Working through mutations in a 78-residue minibinder against a SUKH-3 immunity protein

The target is a SUKH-3 immunity protein from Pseudomonadota, and the sequence used here may be one domain of it: MNKLIELASKYGEIKRQEIKLSECLSAITNFGYLVSDGLISFLQEYNGLQGNHSAYKNNDAPSKYFYINPEKAILELYREQVESYEQITQCPLVPIGECDNGYIILMYGDGVIYGVFDECVYKYGQDIESCFDTLINGKEVAEIS
The starting binder, which is the first "best design so far": MEKELIEQDQEMRKKIRDPLKHPEKYTREEIRAVYEEGERFLESVDRIIEADPENHVARVARKYSLIFLGRMEFKFFN

The two are predicted to dock like this:
């Protein structure tokens, strides 16, 4: 909750949807994804978060929608695609949301957020807070694919 | 059945990705043919969804078909 207040004051309109963590974790395991202590901690803080972020490296473009909701994100790609991305990140990944109006699927992996589109994998930062700073402010992101 | 649809979707993405990356390799007619093949694939996916609205694989195939066809429209038909 304190993180949502911090984000709202820094990045504009952000709100949280009520989503039961137990249902979320069940969906994750049912689709064959790994539940780690790091993921649980992340979801306790951020599950249900949604809002707008700056367009990539273009403050003049209209803002883009993002959300954190693994139950929803898991349904937006094939498990086989995630396995391919894991070969690049070298850590287990769990779909956790979308950004860029649904073009980018957000993944949690070992304490950071990655984004994926088609064959591309992006690393948003070195820790969760820097990842959200990169995402929300439309900052340059490292392509690691 | 599910594996077949995944493979069809991935193959269709590959067919569309190539003219988007290398338009100089293609004639106008060839680009149109790829686009029309993508439309037929989308129609087949839409029929699957009509019969089974909760079909996960078909919904993903539809999402990416719309994205890739939209990219062709923007690049070649605007």
């Amino acid at each position: 909750m304190n993180k949502l207040i911090e984000l709202a004051s820094k990045y504009g309109e952000i709100k949280r949807q009520e989503i039961k963590l137990s249902e979320c974790l069940s969906a994750i395991t049912n689709f064959g994804y790994l539940v780690s202590d790091g993921l649980i901690s992340f979801l306790q803080e951020y599950n249900g978060l949604q809002g707008n972020h700056s367009a990539y490296k273009n403050n003049d473009a209209p803002s883009k929608y993002f959300y954190i909701n693994p139950e929803k994100a898991i349904l937006e790609l094939y498990r086989e695609q995630v396995e391919s991305y894991e070969q690049i990140t070298q850590c287990p990944l769990v779909p956790i949301g979308e950004c860029d109006n649904g073009y980018i699927i957000l993944m949690y992996g070992d304490g950071v957020i990655y984004g994926v589109f088609d064959e591309c994998v992006y690393k948003y930062g070195q820790d969760i807070e820097s990842c959200f700073d990169t995402l929300i402010n439309g900052k340059e992101v490292a392509e690691i694919s | 059945m599910e594996k077949e649809l995944i493979e069809q979707d991935q193959e269709m993405r590959k067919k569309i990705r190539d003219p988007l990356k290398h338009p100089e390799k293609y004639t106008r007619e060839e680009i149109r043919a790829v686009y029309e093949e993508g439309e037929r694939f989308l129609e087949s996916v839409d029929r699957i969804i009509e019969a089974d609205p909760e079909n996960h694989v078909a919904r993903v195939a539809r999402k990416y078909s719309l994205i890739f066809l939209g990219r062709m429209e923007f690049k070649f038909f605007n």
Every structure and every ranking below comes from computation; nothing here has been measured in a lab.

The first design puts tyrosine in place of Val60, in the binder's helix 3. It ranks far lower than the starting binder, which stays the best design so far. Val60 sits against the target's Glu76, Leu77 and Tyr78. With tyrosine there, the model no longer settles on a trustworthy arrangement of the two proteins, so the new contacts can't be read. A likely reason is size: tyrosine is much bulkier than valine, and this spot may not have room for it.

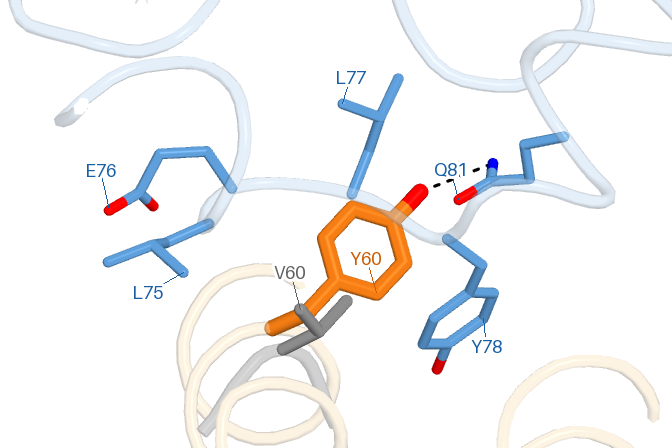
Close-up of tyrosine in place of the binder's Val60, with the old side chain in gray, the new one in orange and target residues including Glu76, Leu77 and Tyr78 in blue. Dashes in these pictures mark polar contacts in a single prediction; some don't hold up in repeat predictions, and the text doesn't count them.

The next design carries three mutations: arginine in place of Ile6 and lysine in place of Arg17, both in helix 1, and tryptophan in place of Val60 in helix 3. Together they are predicted to weaken binding by a large margin, and the starting binder remains the best. Ile6 rests on the target's Tyr78, Arg17 forms salt bridges with the target's Asp118 and Glu119, and Val60 has the contacts described above. The predicted complex is again unreliable. Tryptophan is even larger than tyrosine, which fits a size limit at position 60, but with three changes at once none can be blamed on its own.

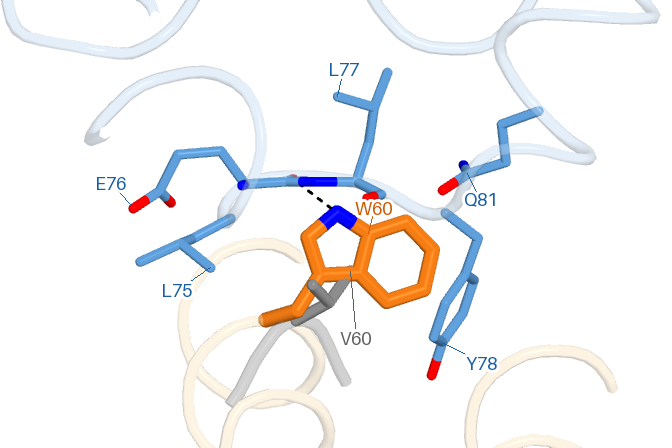
Close-up of tryptophan in place of the binder's Val60, near the target's Glu76, Leu77 and Tyr78.

Another triple follows: valine in place of Ile6 in helix 1, with alanine in place of His56 and leucine in place of Phe68, both in helix 3. This design also ranks far lower, so the best is unchanged. His56 touches the target's Leu75, and its side chain hydrogen-bonds to the backbone of Leu77. Phe68 lies against the target's Asp118. All three replacements are smaller than the originals, so lost contact may be the cause, but the model gives no dependable pose and the effects can't be separated.

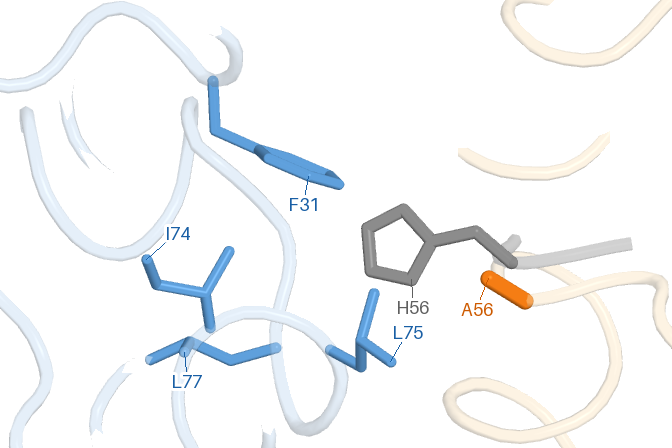
Close-up of alanine in place of the binder's His56, near the target's Leu75 and Leu77.

Now a single mutation: lysine in place of Phe68, near the end of helix 3. It ranks lower than the starting binder and is not kept. On paper the swap looks sensible, because Lys68 still touches the target's Asp118 and adds a salt bridge to it. Elsewhere, though, the binder's Asp9 loses its contact with the target's Tyr78, and Lys63 loses its hydrogen bond to the backbone of Gly102. Perhaps the added charge pair doesn't make up for the aromatic ring and those losses.

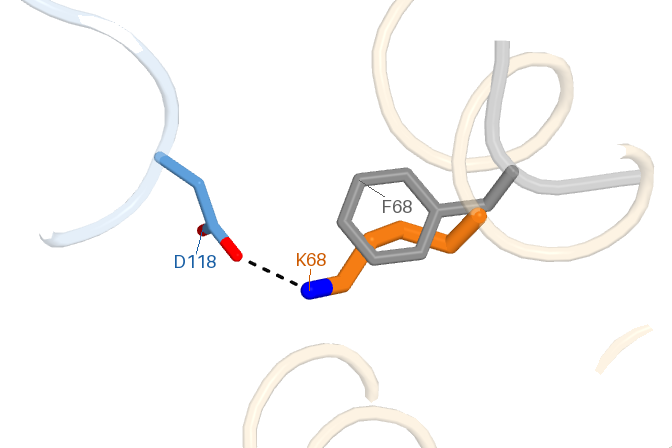
Close-up of lysine in place of the binder's Phe68, beside the target's Asp118.

Histidine in place of Lys63, in helix 3, is predicted to destabilize the complex, and the starting binder stays in front. Lys63 is a busy residue: it forms salt bridges with the target's Glu76 and Glu98 and hydrogen-bonds to the backbone of Gly102. His63 keeps no lasting contact with the target. The simplest reading is that histidine, shorter and mostly uncharged at neutral pH, can't replace lysine between two acidic residues.

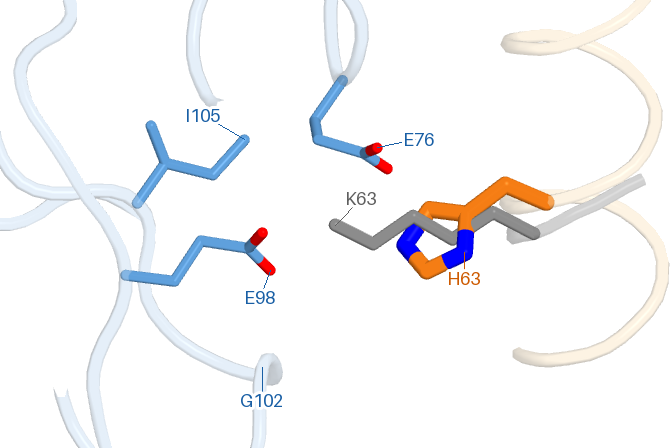
Close-up of histidine in place of the binder's Lys63, near the target's Glu76, Glu98 and Gly102.

Methionine in place of Arg17, in helix 1, also ranks lower and is dropped. Arg17 pairs with the target's Asp118 and Glu119, while Met17 makes only slight contact with Asp118. The neighboring salt bridge between the binder's Lys21 and Glu119 disappears as well. Methionine has length but no charge, which probably explains why it suits this acidic patch poorly.

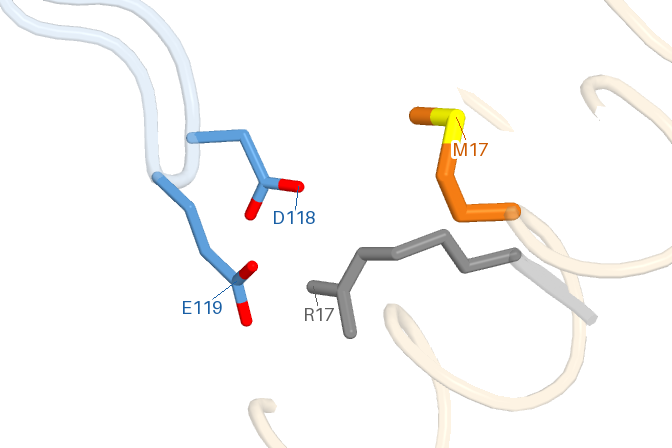
Close-up of methionine in place of the binder's Arg17, near the target's Asp118 and Glu119.

With isoleucine in place of Asp9, in helix 1, predicted binding weakens greatly, and the best design so far is still the starting one. Asp9 touches the target's Tyr78 and hydrogen-bonds to it. Isoleucine can't form a side-chain hydrogen bond, and that loss is a plausible cause. The model finds no reliable pose for this version, so what Ile9 does instead is unknown.

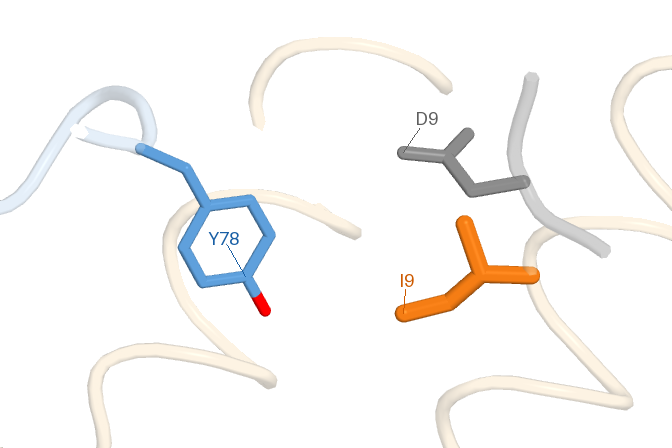
Close-up of isoleucine in place of the binder's Asp9, beside the target's Tyr78.

Back at position 63, leucine in place of Lys63 ranks far lower and is not carried forward. Both salt bridges and the hydrogen bond go, leaving a faint touch on the target's Glu76. A few contacts appear elsewhere, such as the binder's Ile6 against Glu80, but Ile67 lets go of the target's Tyr103 and Phe117. Like histidine, leucine lacks the lasting positive charge that the target's Glu76 and Glu98 seem to favor.

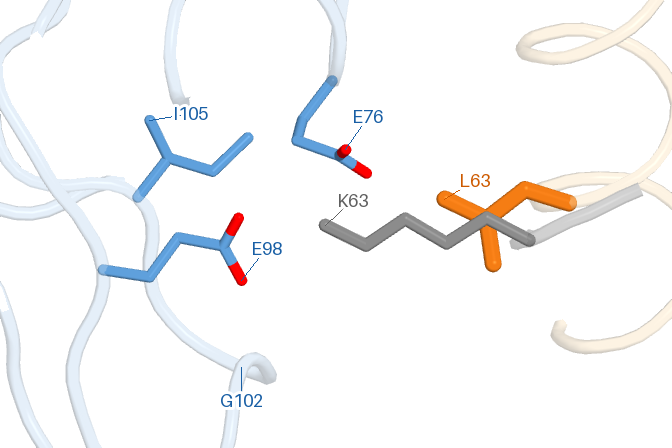
Close-up of leucine in place of the binder's Lys63, near the target's Glu76, Glu98 and Gly102.

Leucine in place of Phe68, this time alone, is predicted to weaken binding, so the starting binder holds its place. The contact with the target's Asp118 shrinks to almost nothing. There are gains, including His56 against the target's Phe31 and Tyr78, and losses, including Ile67 against Tyr103. Lysine and leucine both fall short here, which suggests that the broad aromatic ring of phenylalanine is worth keeping.

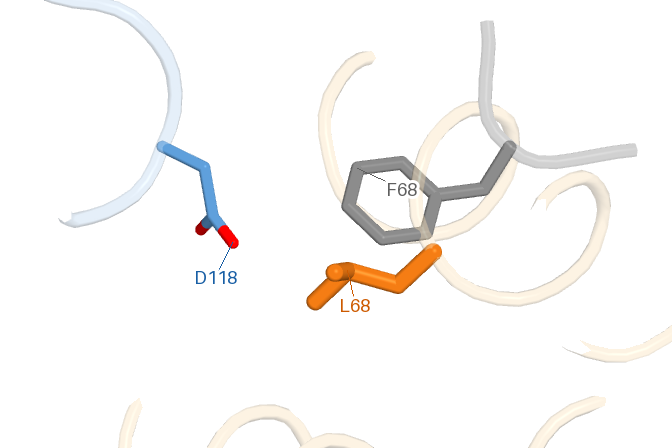
Close-up of leucine in place of the binder's Phe68, beside the target's Asp118.

Lysine in place of Arg71, further along helix 3, leaves the ranking about where it was, and it is not adopted. Arg71 has only a light contact with the target's Phe117. Lys71 sits more firmly against Phe117 and hydrogen-bonds to Tyr103. The contacts look better on paper, yet they don't explain why the ranking fails to move.

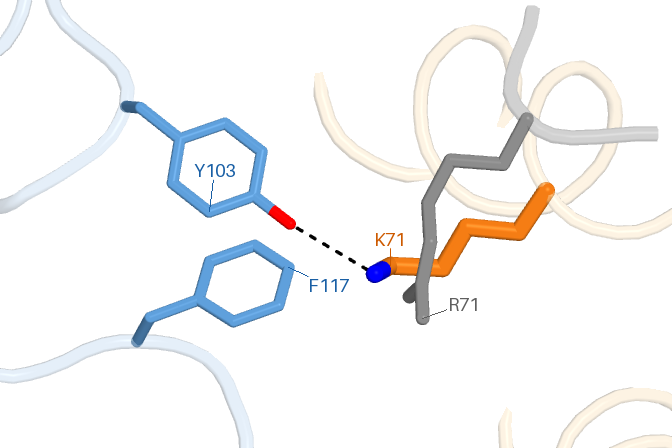
Close-up of lysine in place of the binder's Arg71, near the target's Tyr103 and Phe117.

Tyrosine in place of Arg17 is predicted to destabilize the complex severely, and the best design so far doesn't change. The arginine's salt bridges with the target's Asp118 and Glu119 are what is at stake, and tyrosine has no positive charge to replace them. That matches the methionine result in direction, although here the pose itself is no longer reliable.

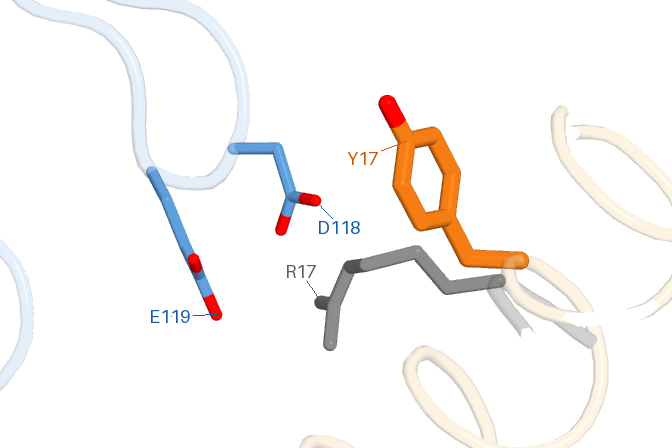
Close-up of tyrosine in place of the binder's Arg17, near the target's Asp118 and Glu119.

Lysine in place of Ile6, in helix 1, ranks higher than the starting binder and becomes the best design so far. Ile6 only rests on the target's Tyr78. Lys6 keeps that contact and adds a salt bridge with the target's Glu80. The likely benefit is the new pairing of opposite charges, gained without giving up the old contact.

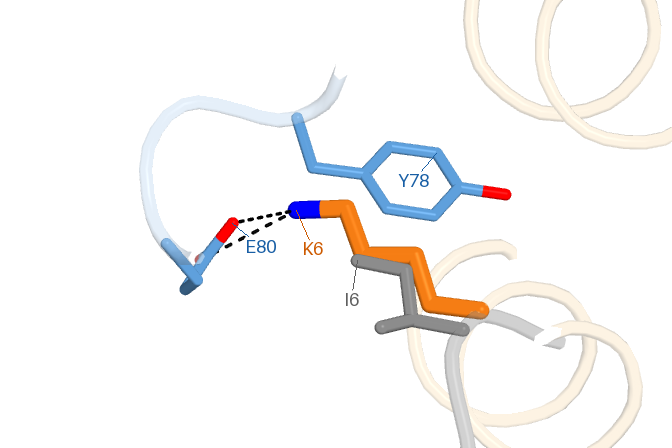
Close-up of lysine in place of the binder's Ile6, near the target's Tyr78 and Glu80.

Building on that, the next design combines methionine in place of Lys6, isoleucine in place of Asp9 and arginine in place of Lys63. It ranks far lower, and the Lys6 design stays the best. The binder shifts on the target. Met6 and Ile9 hold no lasting contact, Arg63 moves to Ile105 and the backbone of Tyr103, and the salt bridges from Arg17 and Lys21 to Glu119 vanish. The loss of polar and charged groups at positions 6 and 9 may be to blame, but this design can't say how Arg63 would do by itself.

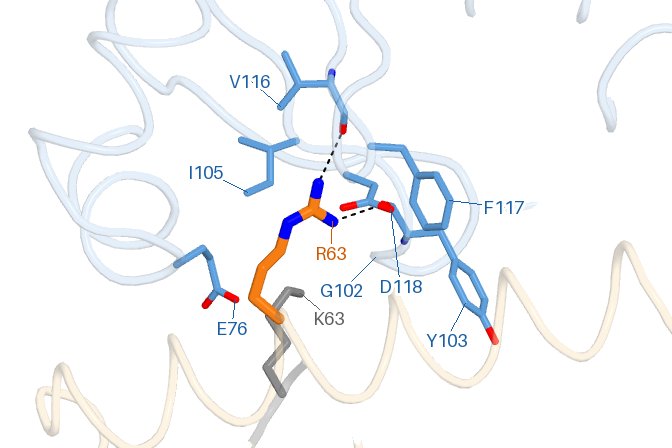
Close-up of arginine in place of the binder's Lys63 in the triple mutant, near the target's Tyr103 and Ile105.

Phenylalanine in place of Gln10, in helix 1, is predicted to strengthen binding, and it joins Lys6 in the new best design. Gln10 hardly meets the target, grazing Tyr78. Phe10 lies against both Tyr78 and Gln81. A large aromatic side chain probably offers more surface to the target's tyrosine than glutamine does.

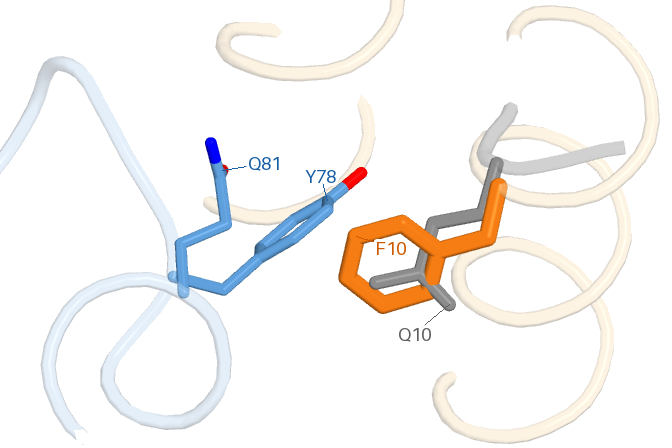
Close-up of phenylalanine in place of the binder's Gln10, near the target's Tyr78 and Gln81.

Histidine in place of Arg17 ranks far lower, so Arg17 stays. His17 manages a hydrogen bond to the target's Asp118, but the salt bridges to Asp118 and Glu119 are gone, and the binder's Val60 loses its contact with Glu76. One hydrogen bond apparently doesn't stand in for arginine's full charge.

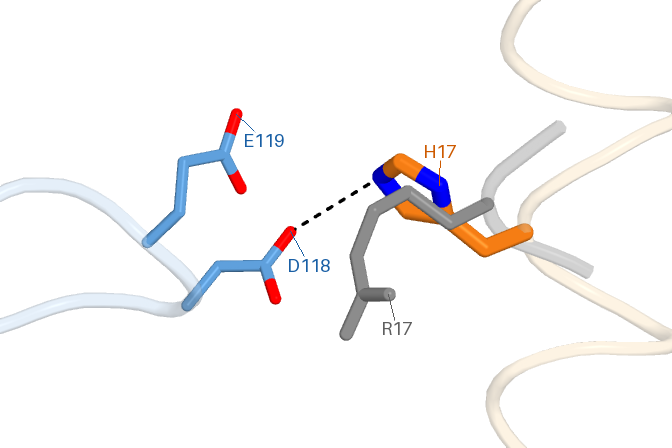
Close-up of histidine in place of the binder's Arg17, near the target's Asp118 and Glu119.

The next design makes three changes: alanine in place of Lys14 and histidine in place of Lys21, both in helix 1, and arginine in place of Lys63 in helix 3. As a set they rank higher, and all three are carried forward in the new best design. Lys14 has no lasting contact before or after, and His21 gives up the salt bridge with the target's Glu119. Arg63 keeps the salt bridges to Glu76 and Glu98, hydrogen-bonds to the backbone of both Glu76 and Gly102, and reaches Ile105. The binder's Arg59 also gains a salt bridge with Glu76. Arg63's richer contacts are the most visible gain, but no design tests the three changes separately.

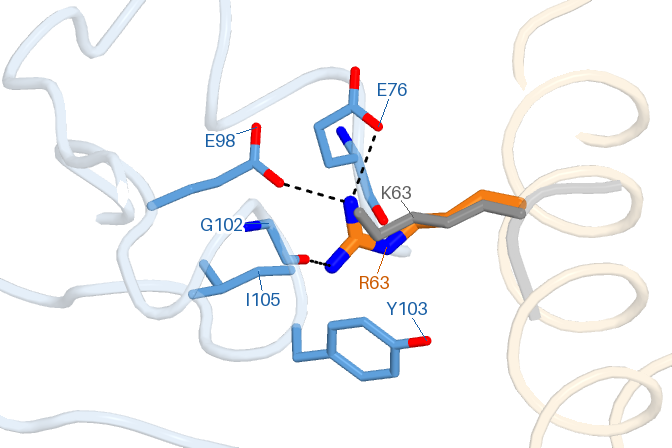
Close-up of arginine in place of the binder's Lys63, near the target's Glu76, Glu98, Gly102 and Ile105.

Methionine in place of Arg59, in helix 3, leaves the ranking about the same, and the best design so far keeps its arginine. Arg59 touches the target's Leu75 and forms a salt bridge with Glu76, while Met59 has no lasting contact at all. The contacts alone would suggest a loss. Perhaps Arg63, which also pairs with Glu76, makes the second charge less important.

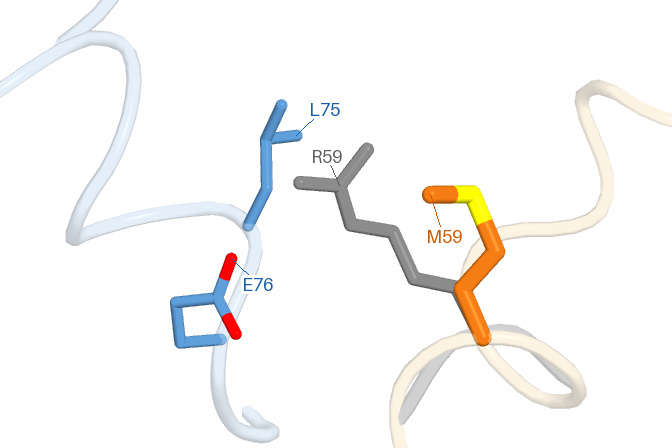
Close-up of methionine in place of the binder's Arg59, near the target's Leu75 and Glu76.

One more triple puts leucine in place of Asp9, histidine in place of Arg63 and methionine in place of Arg71. It is predicted to weaken binding greatly and is not kept. In the design it is compared with, Asp9 hydrogen-bonds to the target's Tyr78, Arg63 pairs with Glu76 and Glu98, and Arg71 touches Phe117 and pairs with Asp118. All three replacements give up polarity or charge, which may be the shared problem, but the model offers no dependable pose and the shares can't be divided.

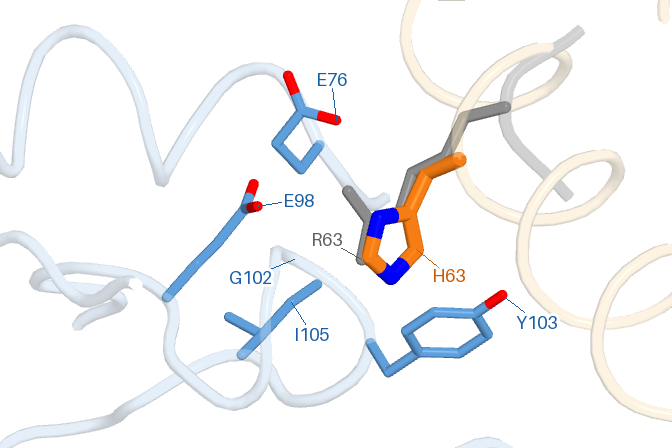
Close-up of histidine in place of the binder's Arg63, near the target's Glu76, Glu98 and Gly102.

That was the last design. The overall best is the one with Lys6, Phe10, Ala14, His21 and Arg63, and it ranks far higher than the starting binder: MEKELKEQDFEMRAKIRDPLHHPEKYTREEIRAVYEEGERFLESVDRIIEADPENHVARVARRYSLIFLGRMEFKFFN

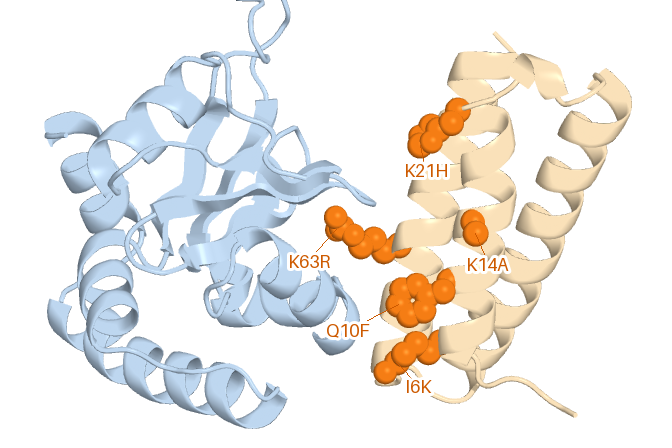
The whole final complex, with the target in pale blue, the binder in pale orange and the side chains that differ from the start as orange spheres.

So what does this target want, as far as the predictions go? They favor positive charge facing its acidic residues. Arg17 is the clearest case: methionine, tyrosine and histidine all rank lower there, and lysine was tried only in a failing triple. Position 63 also needs a positive side chain near Glu76 and Glu98. Histidine and leucine fall short, while arginine appears in both a failing and a successful triple, so its edge over lysine is likely rather than shown. At position 6, lysine beats isoleucine by reaching Glu80; arginine, valine and methionine there were tried only alongside other changes.

Around the target's Tyr78, the predictions favor Asp9 for its hydrogen bond, since isoleucine alone does badly and both triples that replace Asp9 fail. They also favor an aromatic residue at position 10 and a small one at position 60, where tyrosine fails alone and tryptophan fails in company. Phe68 is better kept than swapped for lysine or leucine. His56 makes useful-looking contacts, but its only test was in a triple.

Avoid trading charged or polar contact residues for greasy ones, and avoid bulk at position 60. Don't count contacts too literally, either. Lys68 gains a salt bridge and still ranks lower, while Met59 loses one at no visible cost. Arg71 tolerates lysine, and Lys21's salt bridge seems expendable, at least alongside Arg63.